Antibody variants against very short patch repair endonuclease

The starting design is an antibody Fv that sits against a largely helical surface of very short patch repair endonuclease from Alphaproteobacteria.

Target sequence: MRSCRSELMSRVRSKDTKIEIAVRKLAHRLGYRFRTNVAKLPGKPDVVFPRFNTALFVHGCFWHGHSCEKGRLPKTNASFWAEKIETTKIRDRRNARELEDLGWRVFELWECQLKDEAQTIDFLKTILRR

Starting design: VH: QVQLQESGPGLVKPSETLSLTCTVSGFSVFFKFLHWVRQAPGKGLEWLGVIYSDTYQNYNTPFTSRLTISVDTSKNQFSLKLSSVTAADTAVYYCARQLDLALAHWGQGTLVTVSS VL: EIVLTQSPDFQSVTPKEKVTITCRASQSVENDLHWYQQKPDQSPKLLIKHTSTLLSGIPSRFSGSGSGTDFTLTINSLEAEDAATYYCQQSDSDLYTFGQGTKLEIK

The two are predicted to dock like this:
Amino acid sequence: MRSCRSELMSRVRSKDTKIEIAVRKLAHRLGYRFRTNVAKLPGKPDVVFPRFNTALFVHGCFWHGHSCEKGRLPKTNASFWAEKIETTKIRDRRNARELEDLGWRVFELWECQLKDEAQTIDFLKTILRR
Amino acid sequence: QVQLQESGPGLVKPSETLSLTCTVSGFSVFFKFLHWVRQAPGKGLEWLGVIYSDTYQNYNTPFTSRLTISVDTSKNQFSLKLSSVTAADTAVYYCARQLDLALAHWGQGTLVTVSS
Amino acid sequence: EIVLTQSPDFQSVTPKEKVTITCRASQSVENDLHWYQQKPDQSPKLLIKHTSTLLSGIPSRFSGSGSGTDFTLTINSLEAEDAATYYCQQSDSDLYTFGQGTKLEIK
Repeated sequence: MRSCRSELMSRVRSKDTKIEIAVRKLAHRLGYRFRTNVAKLPGKPDVVFPRFNTALFVHGCFWHGHSCEKGRLPKTNASFWAEKIETTKIRDRRNARELEDLGWRVFELWECQLKDEAQTIDFLKTILRR
Repeated sequence: QVQLQESGPGLVKPSETLSLTCTVSGFSVFFKFLHWVRQAPGKGLEWLGVIYSDTYQNYNTPFTSRLTISVDTSKNQFSLKLSSVTAADTAVYYCARQLDLALAHWGQGTLVTVSS
Repeated sequence: EIVLTQSPDFQSVTPKEKVTITCRASQSVENDLHWYQQKPDQSPKLLIKHTSTLLSGIPSRFSGSGSGTDFTLTINSLEAEDAATYYCQQSDSDLYTFGQGTKLEIK
């Protein structure tokens, strides 16, 4: 039987997987060639567009500590969650810097943005040029 | 109803910094592609640059050393600063919102004159 | 930089006649070419996006065509209110560029 922390973390990871899949399906529908699971890249970006030298991270707002409403910490076990999320933010910043040092363009797409498909399409089309 | 409105000083002295603000209503500047375009008197349109949040900016090549675009989500505004201005920077300045790569919504424009 | 060259620079036109404005790109912009209308002392207004898609509220006398490097804006039956300067603009590059403009006047 999982603890309340374990169940919450499992649900967060499952939702992040769903938003990653949604973004990849959208990129595919738009005709962009991409790779996933490029293990040699820092942070293992969720979507890699080699033709555009672009790495895209798709962030769940809670897990990656976004400033929007979905990024708010739970009241229960607040110190545990604050530490987990801060560790993630530090890792995100480090991974982005390492990728940029390797010559990659790095972009983030947040869970809260994905509700608006037209804006998400506009974002992908904008970053994936020349 | 979508509206954009440019504001700032109409007169700027040479070598100083031109500073403009675009105040937005009818949509949030949060995670939108927001542009500045200018038009010298009697001339055509010149694209200056774009901002998307505080994570992506891109400026037209002649302006890369002088131009800064910024966004203030709390005030629902975005801004332009152009340093070291000359008479060649005299123009009507427009802010605009991108939809589907096109500039769909425009402000009314504000004339900035660079003169001693 | 993608240069857009419009033709003609200026045209004086009789009401009810057909007007054609061309835009040529220095390299292919696929269908990422947009048209704007600017009336005197007004801001530009988006008429057509992606070569041929009319924006809501734009009269059906306006149409766009072309692809790659050669594009055309057509006004099938010119009205007095269409006196304006028209600009093409490409978004195929992350450096947006505009054509030099075409000014239409009514005879």

All structures and outcomes here are a model's predictions, not laboratory measurements. Numbering is sequential along each chain.

At the centre, heavy-chain Gln98 hydrogen-bonds to target Asp122 and Thr126. Heavy-chain Asp100 and Leu101 make backbone hydrogen bonds to target Asp122, and the former also pairs with target Lys125. Heavy-chain Phe33 and Tyr52 lie against target Phe123, while heavy-chain Phe30 and Phe31 reach target His66. The third light-chain loop meets target Arg129 and Arg130.

1. With heavy-chain Q98Y + light-chain Q27Y, predicted affinity decreases sharply from the start, and the model cannot place the antibody reliably. Light-chain Gln27 has no stable target contact, so the likelier cause is a bulky ring replacing the heavy-chain amide that bonds to target Asp122 and Thr126.

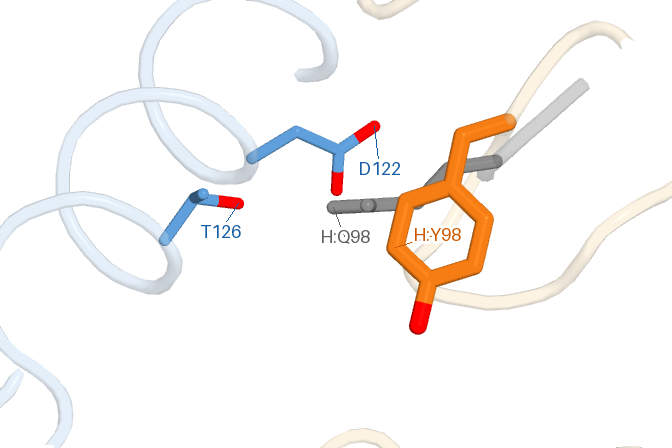
Heavy-chain Q98Y beside target Asp122 and Thr126, with the old side chain gray, the new one orange and target residues blue. In every panel, a dashed line is a polar contact in that particular model; the text counts only contacts that most of the models share.

2. Heavy-chain Y56I + Q98R comes out far behind in the prediction. It removes the ring resting on target Phe107 and again replaces the central glutamine. Arginine might seem a good partner for target Asp122, but no dependable arrangement emerges, perhaps because it is too long for this site.

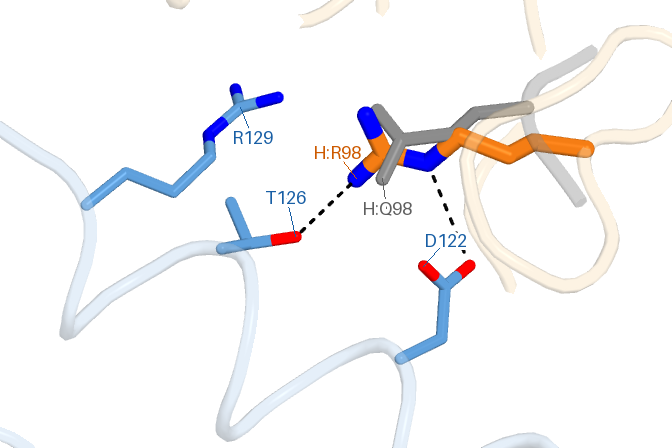
Heavy-chain Q98R near target Asp122, Thr126 and Arg129.

3. Heavy-chain Y52F + Y56A is predicted to bind much more weakly. The first change deletes the hydroxyl that bonds to target Gln113, and the second deletes the ring against target Phe107. The variant's placement is uncertain, and the two losses cannot be separated.

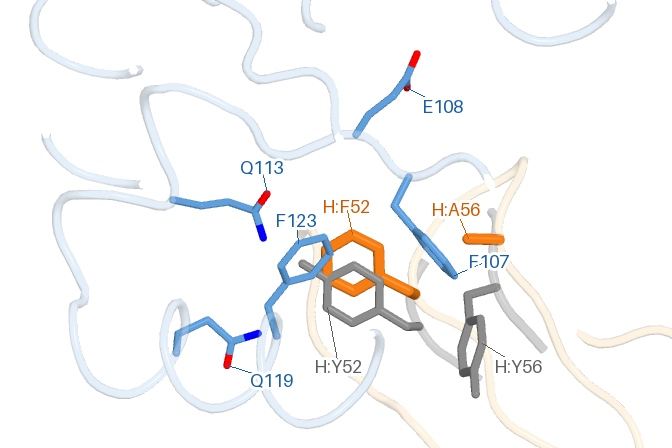
Heavy-chain Y52F + Y56A with target Phe107, Gln113 and Phe123.

4. With heavy-chain F31M + F33Y, the modelled interface deteriorates severely. In the current lead, heavy-chain Phe31 covers target His66, Trp110 and Gln113, and heavy-chain Phe33 meets target Phe123 and Thr126. An added hydroxyl may crowd the latter site, though the new contacts are too uncertain to tell.

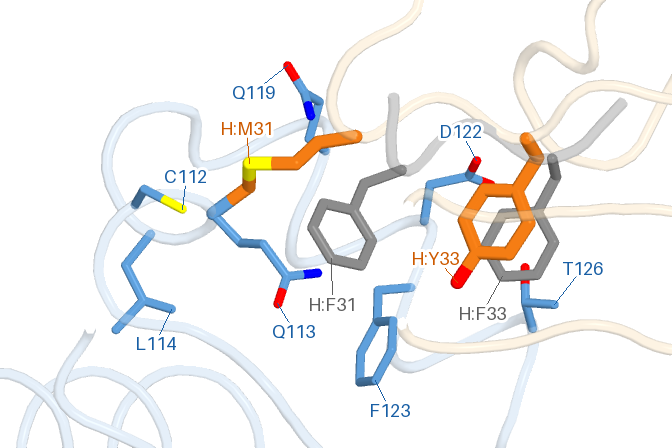
Heavy-chain F31M + F33Y with target Gln113, Phe123 and Thr126.

5. Heavy-chain F33P + light-chain D92G + S93T falls far behind in the prediction, without a settled binding mode. The ring against target Phe123 and the carboxylate paired with target Arg130 both go. Proline and glycine could also reshape their loops, disturbing the backbone bond from light-chain position 93 to target Arg129.

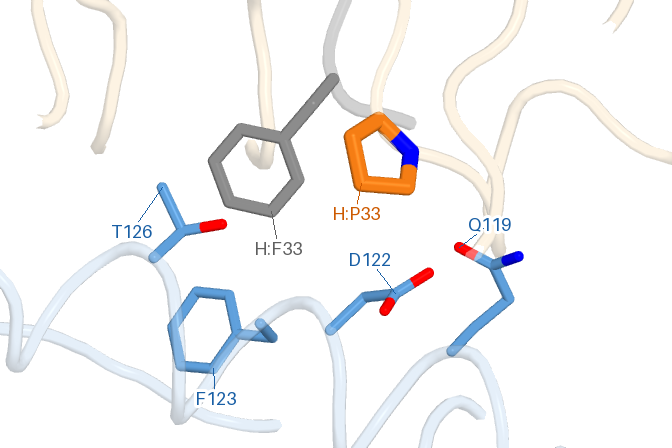
Heavy-chain F33P near target Asp122, Phe123 and Thr126.

6. For heavy-chain Q98R + L101W + light-chain D94E, predicted affinity decreases greatly, and the complex is poorly defined. Light-chain Asp94 only grazes target Arg129, whereas both heavy-chain changes enlarge residues that engage target Asp122 and Thr126. Crowding there is a plausible cause.

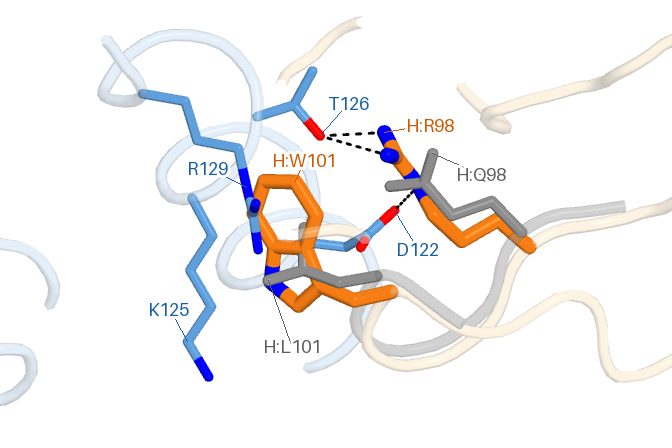
Heavy-chain Q98R + L101W with target Asp122, Lys125 and Thr126.

7. Heavy-chain F31N + L101K leaves predicted affinity about unchanged. The asparagine gives up aromatic packing and merely brushes the target. The lysine keeps leucine's backbone bond to target Asp122 and its packing against Lys125 and Thr126, presumably through its long aliphatic stem, and adds a bond to the target Lys125 backbone.

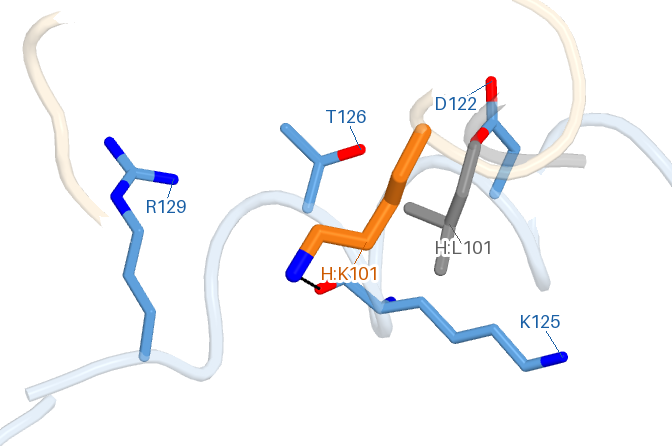
Heavy-chain L101K beside target Asp122, Lys125 and Thr126.

8. Light-chain L55E + D94L comes out about level in the prediction, so the start remains the current lead. Light-chain position 55 has no lasting contact either way, while the new leucine rests against target Thr126 and Arg129. That arginine gains a salt bridge with light-chain Asp32 but loses its bond to the light-chain Ser93 backbone, possibly an even trade.

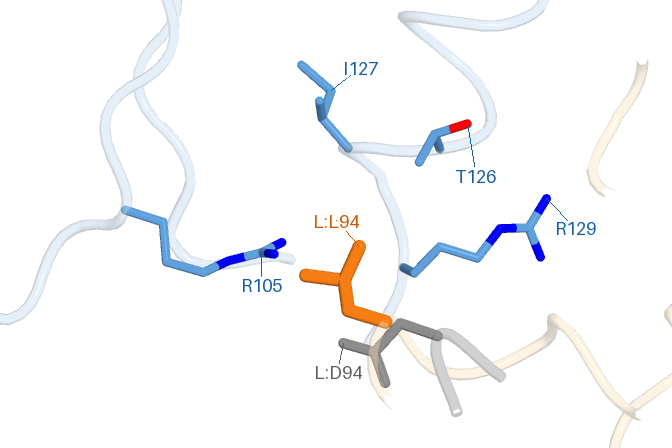
Light-chain D94L near target Thr126 and Arg129.

9. With heavy-chain F33L + L99E, predicted affinity increases greatly, and this variant becomes the current lead. Heavy-chain Leu33 lies against target Asp122 and Thr126, and target Phe123 now meets heavy-chain Thr55 and Tyr56. The smaller residue may let this neighbouring loop settle closer, outweighing lost contacts with target His66 and Arg129. Heavy-chain position 99 only skims the target before and after, although its contribution is not isolated.

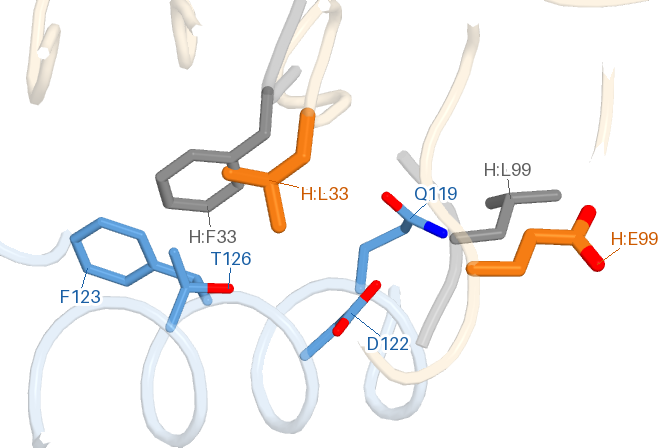
Heavy-chain F33L + L99E with target Asp122, Phe123 and Thr126.

10. Heavy-chain F31L + D54L is predicted to bind more weakly than the current lead. Heavy-chain Leu31 retains packing against target Gln113 but not His66, Trp110 or Cys112. The other leucine loses aspartate's light touch near target His66 and Trp110, and heavy-chain Thr55 leaves target Phe123. This edge may prefer a polar partner.

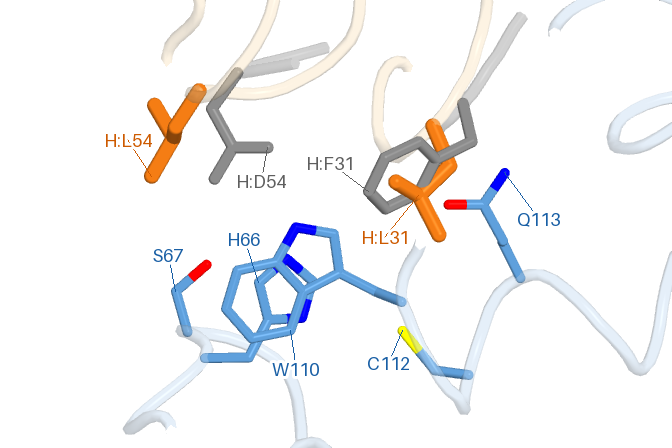
Heavy-chain F31L + D54L with target His66, Trp110 and Gln113.

11. With heavy-chain F30G + F31T, the modelled interface improves, and both changes carry forward. The small residues surrender the rings' packing around target Trp110 and Cys112. Heavy-chain Asp54 now hydrogen-bonds to target Trp110, and heavy-chain Tyr52 trades its bond to target Gln113 for packing against Gln113 and Gln119. Removing bulk seems to make room for the second heavy-chain loop.

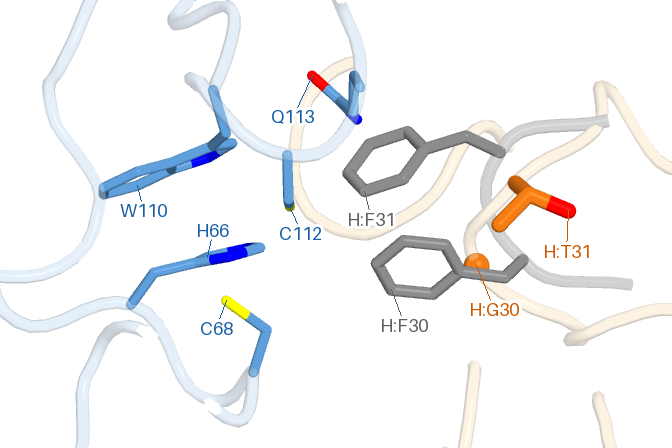
Heavy-chain F30G + F31T near target Trp110, Cys112 and Gln113.

12. Heavy-chain K32A + T55N comes out far behind in the prediction, with no trustworthy placement. Alanine cannot keep lysine's salt bridge to target Asp116. Heavy-chain Thr55 bonds to target Gln113 and the Glu108 backbone while touching Phe123, a combination that suits a hydroxyl and methyl group and that asparagine may not reproduce.

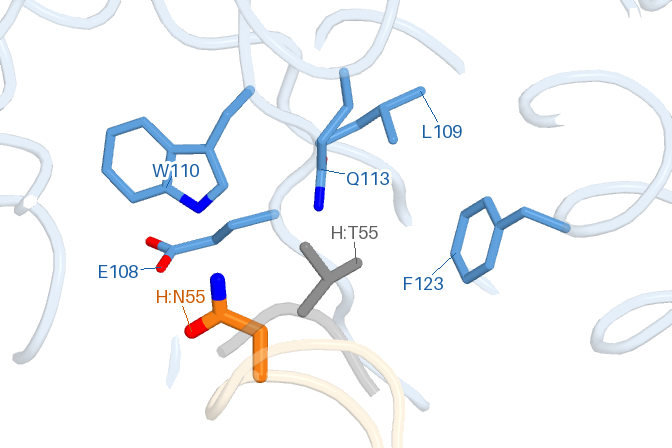
Heavy-chain T55N, laid onto the earlier design's pose, with target Glu108, Gln113 and Phe123.

13. Heavy-chain K32N + Y52L + light-chain D92Y is predicted to bind about as tightly as the current lead, which stays. The asparagine touches target Gln119 instead of pairing with Asp116, the leucine keeps contact with target Phe123, and the tyrosine replaces the salt bridge to target Arg130 with a hydrogen bond and packing. Neither salt bridge appears indispensable.

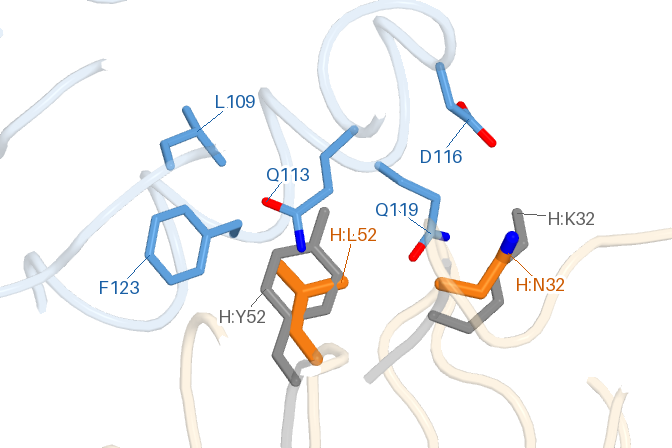
Heavy-chain K32N + Y52L with target Asp116, Gln119 and Phe123.

14. For heavy-chain L33W + light-chain D94Y, predicted affinity decreases steeply. Both rings reach target Ile127, but the tryptophan loses leucine's contact with target Asp122, and the tyrosine exchanges a salt bridge to target Arg105 for a hydrogen bond and packing. Heavy-chain Asp54 loses its bonds to target His66 and Trp110, suggesting that the added bulk shifts its loop.

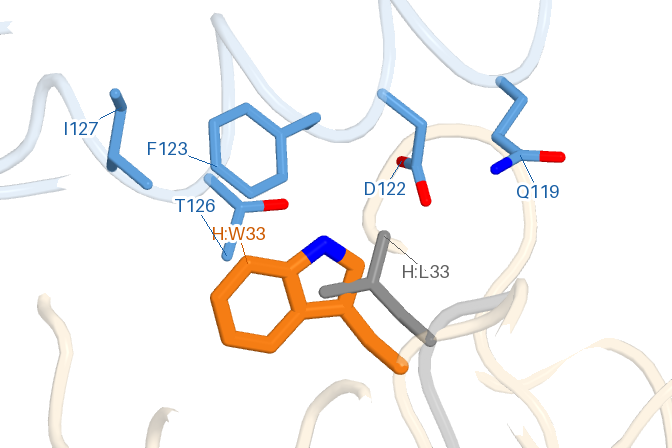
Heavy-chain L33W beside target Phe123, Thr126 and Ile127.

15. With heavy-chain L101Q + light-chain Q27E, the modelled interface holds roughly steady, and neither change is kept. The glutamine adds hydrogen bonds to target Asp122, Thr126 and Arg129, while the glutamate finds no regular partner. The cost of burying an amide, or the lost salt bridge between light-chain Asp94 and target Arg105, may offset the gains.

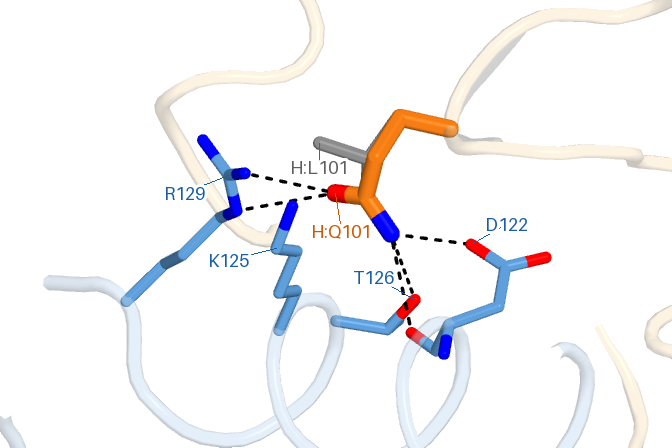
Heavy-chain L101Q with target Asp122, Thr126 and Arg129.

16. Heavy-chain K32S + Q57R + E99Q is predicted to bind more tightly and becomes the current lead. None of the new side chains makes substantial contact. Instead, heavy-chain Arg97 takes over the salt bridge to target Asp116, heavy-chain Leu33 gains a backbone bond to target Gln119, and heavy-chain Tyr52 reaches target Leu109. Removing a negative charge near target Asp122 may also help, but the effects are not separable.

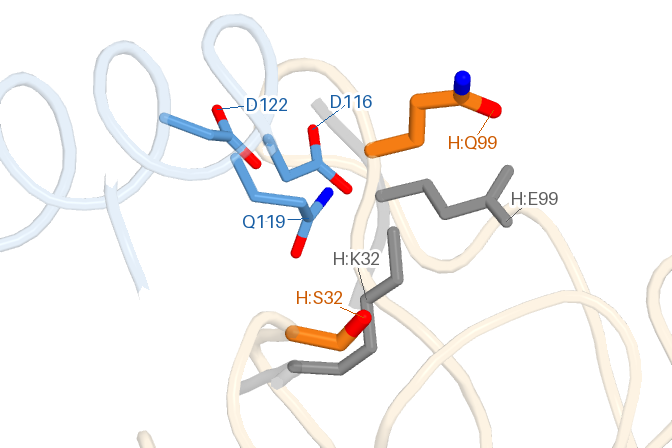
Heavy-chain K32S + E99Q near target Asp116, Gln119 and Asp122.

The best design overall comes from round 16 and is predicted to bind far more tightly than the start. It carries heavy-chain F30G + F31T + K32S + F33L + Q57R + L99Q, with the light chain unchanged.

Final design: VH: QVQLQESGPGLVKPSETLSLTCTVSGFSVGTSLLHWVRQAPGKGLEWLGVIYSDTYRNYNTPFTSRLTISVDTSKNQFSLKLSSVTAADTAVYYCARQQDLALAHWGQGTLVTVSS VL: EIVLTQSPDFQSVTPKEKVTITCRASQSVENDLHWYQQKPDQSPKLLIKHTSTLLSGIPSRFSGSGSGTDFTLTINSLEAEDAATYYCQQSDSDLYTFGQGTKLEIK

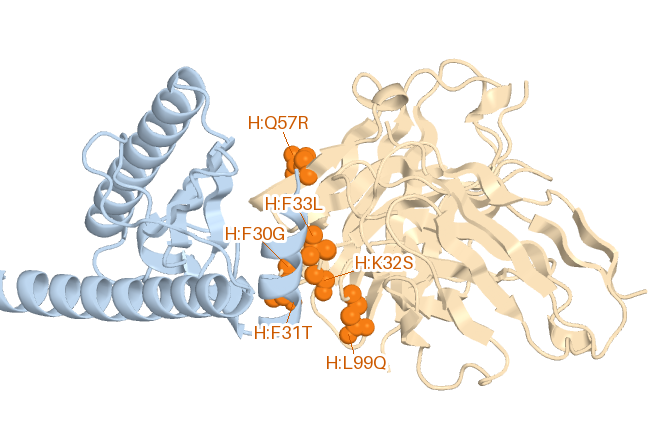
The final complex, with the target pale blue, the binder pale orange and side chains that differ from the start as orange spheres.

The predictions favor a binder anchored on the target helix bearing Gln119, Asp122, Phe123 and Thr126. They favor glutamine at heavy-chain 98, bridging target Asp122 and Thr126, and a medium aliphatic side chain, leucine, at heavy-chain 33. Around target Trp110 and Phe123, the preferred heavy-chain set is a hydrogen-bonding Asp54, a compact Thr55, an aromatic Tyr56 and a packing residue at 52. Small residues at heavy-chain 30 to 32 appear to give that loop room.

Complementary charges line the rim: heavy-chain Arg97 with target Asp116, heavy-chain Asp100 with target Lys125, and light-chain Asp32 and Asp92 with target Arg129. Heavy-chain 101, which bonds through its backbone, tolerates leucine, lysine or glutamine.

On the heavy chain, the predictions disfavor tyrosine or arginine at 98, aromatics or proline at 33, and replacing Asp54, Thr55 or Tyr56. Every round combines changes, so these single-position preferences remain inferences.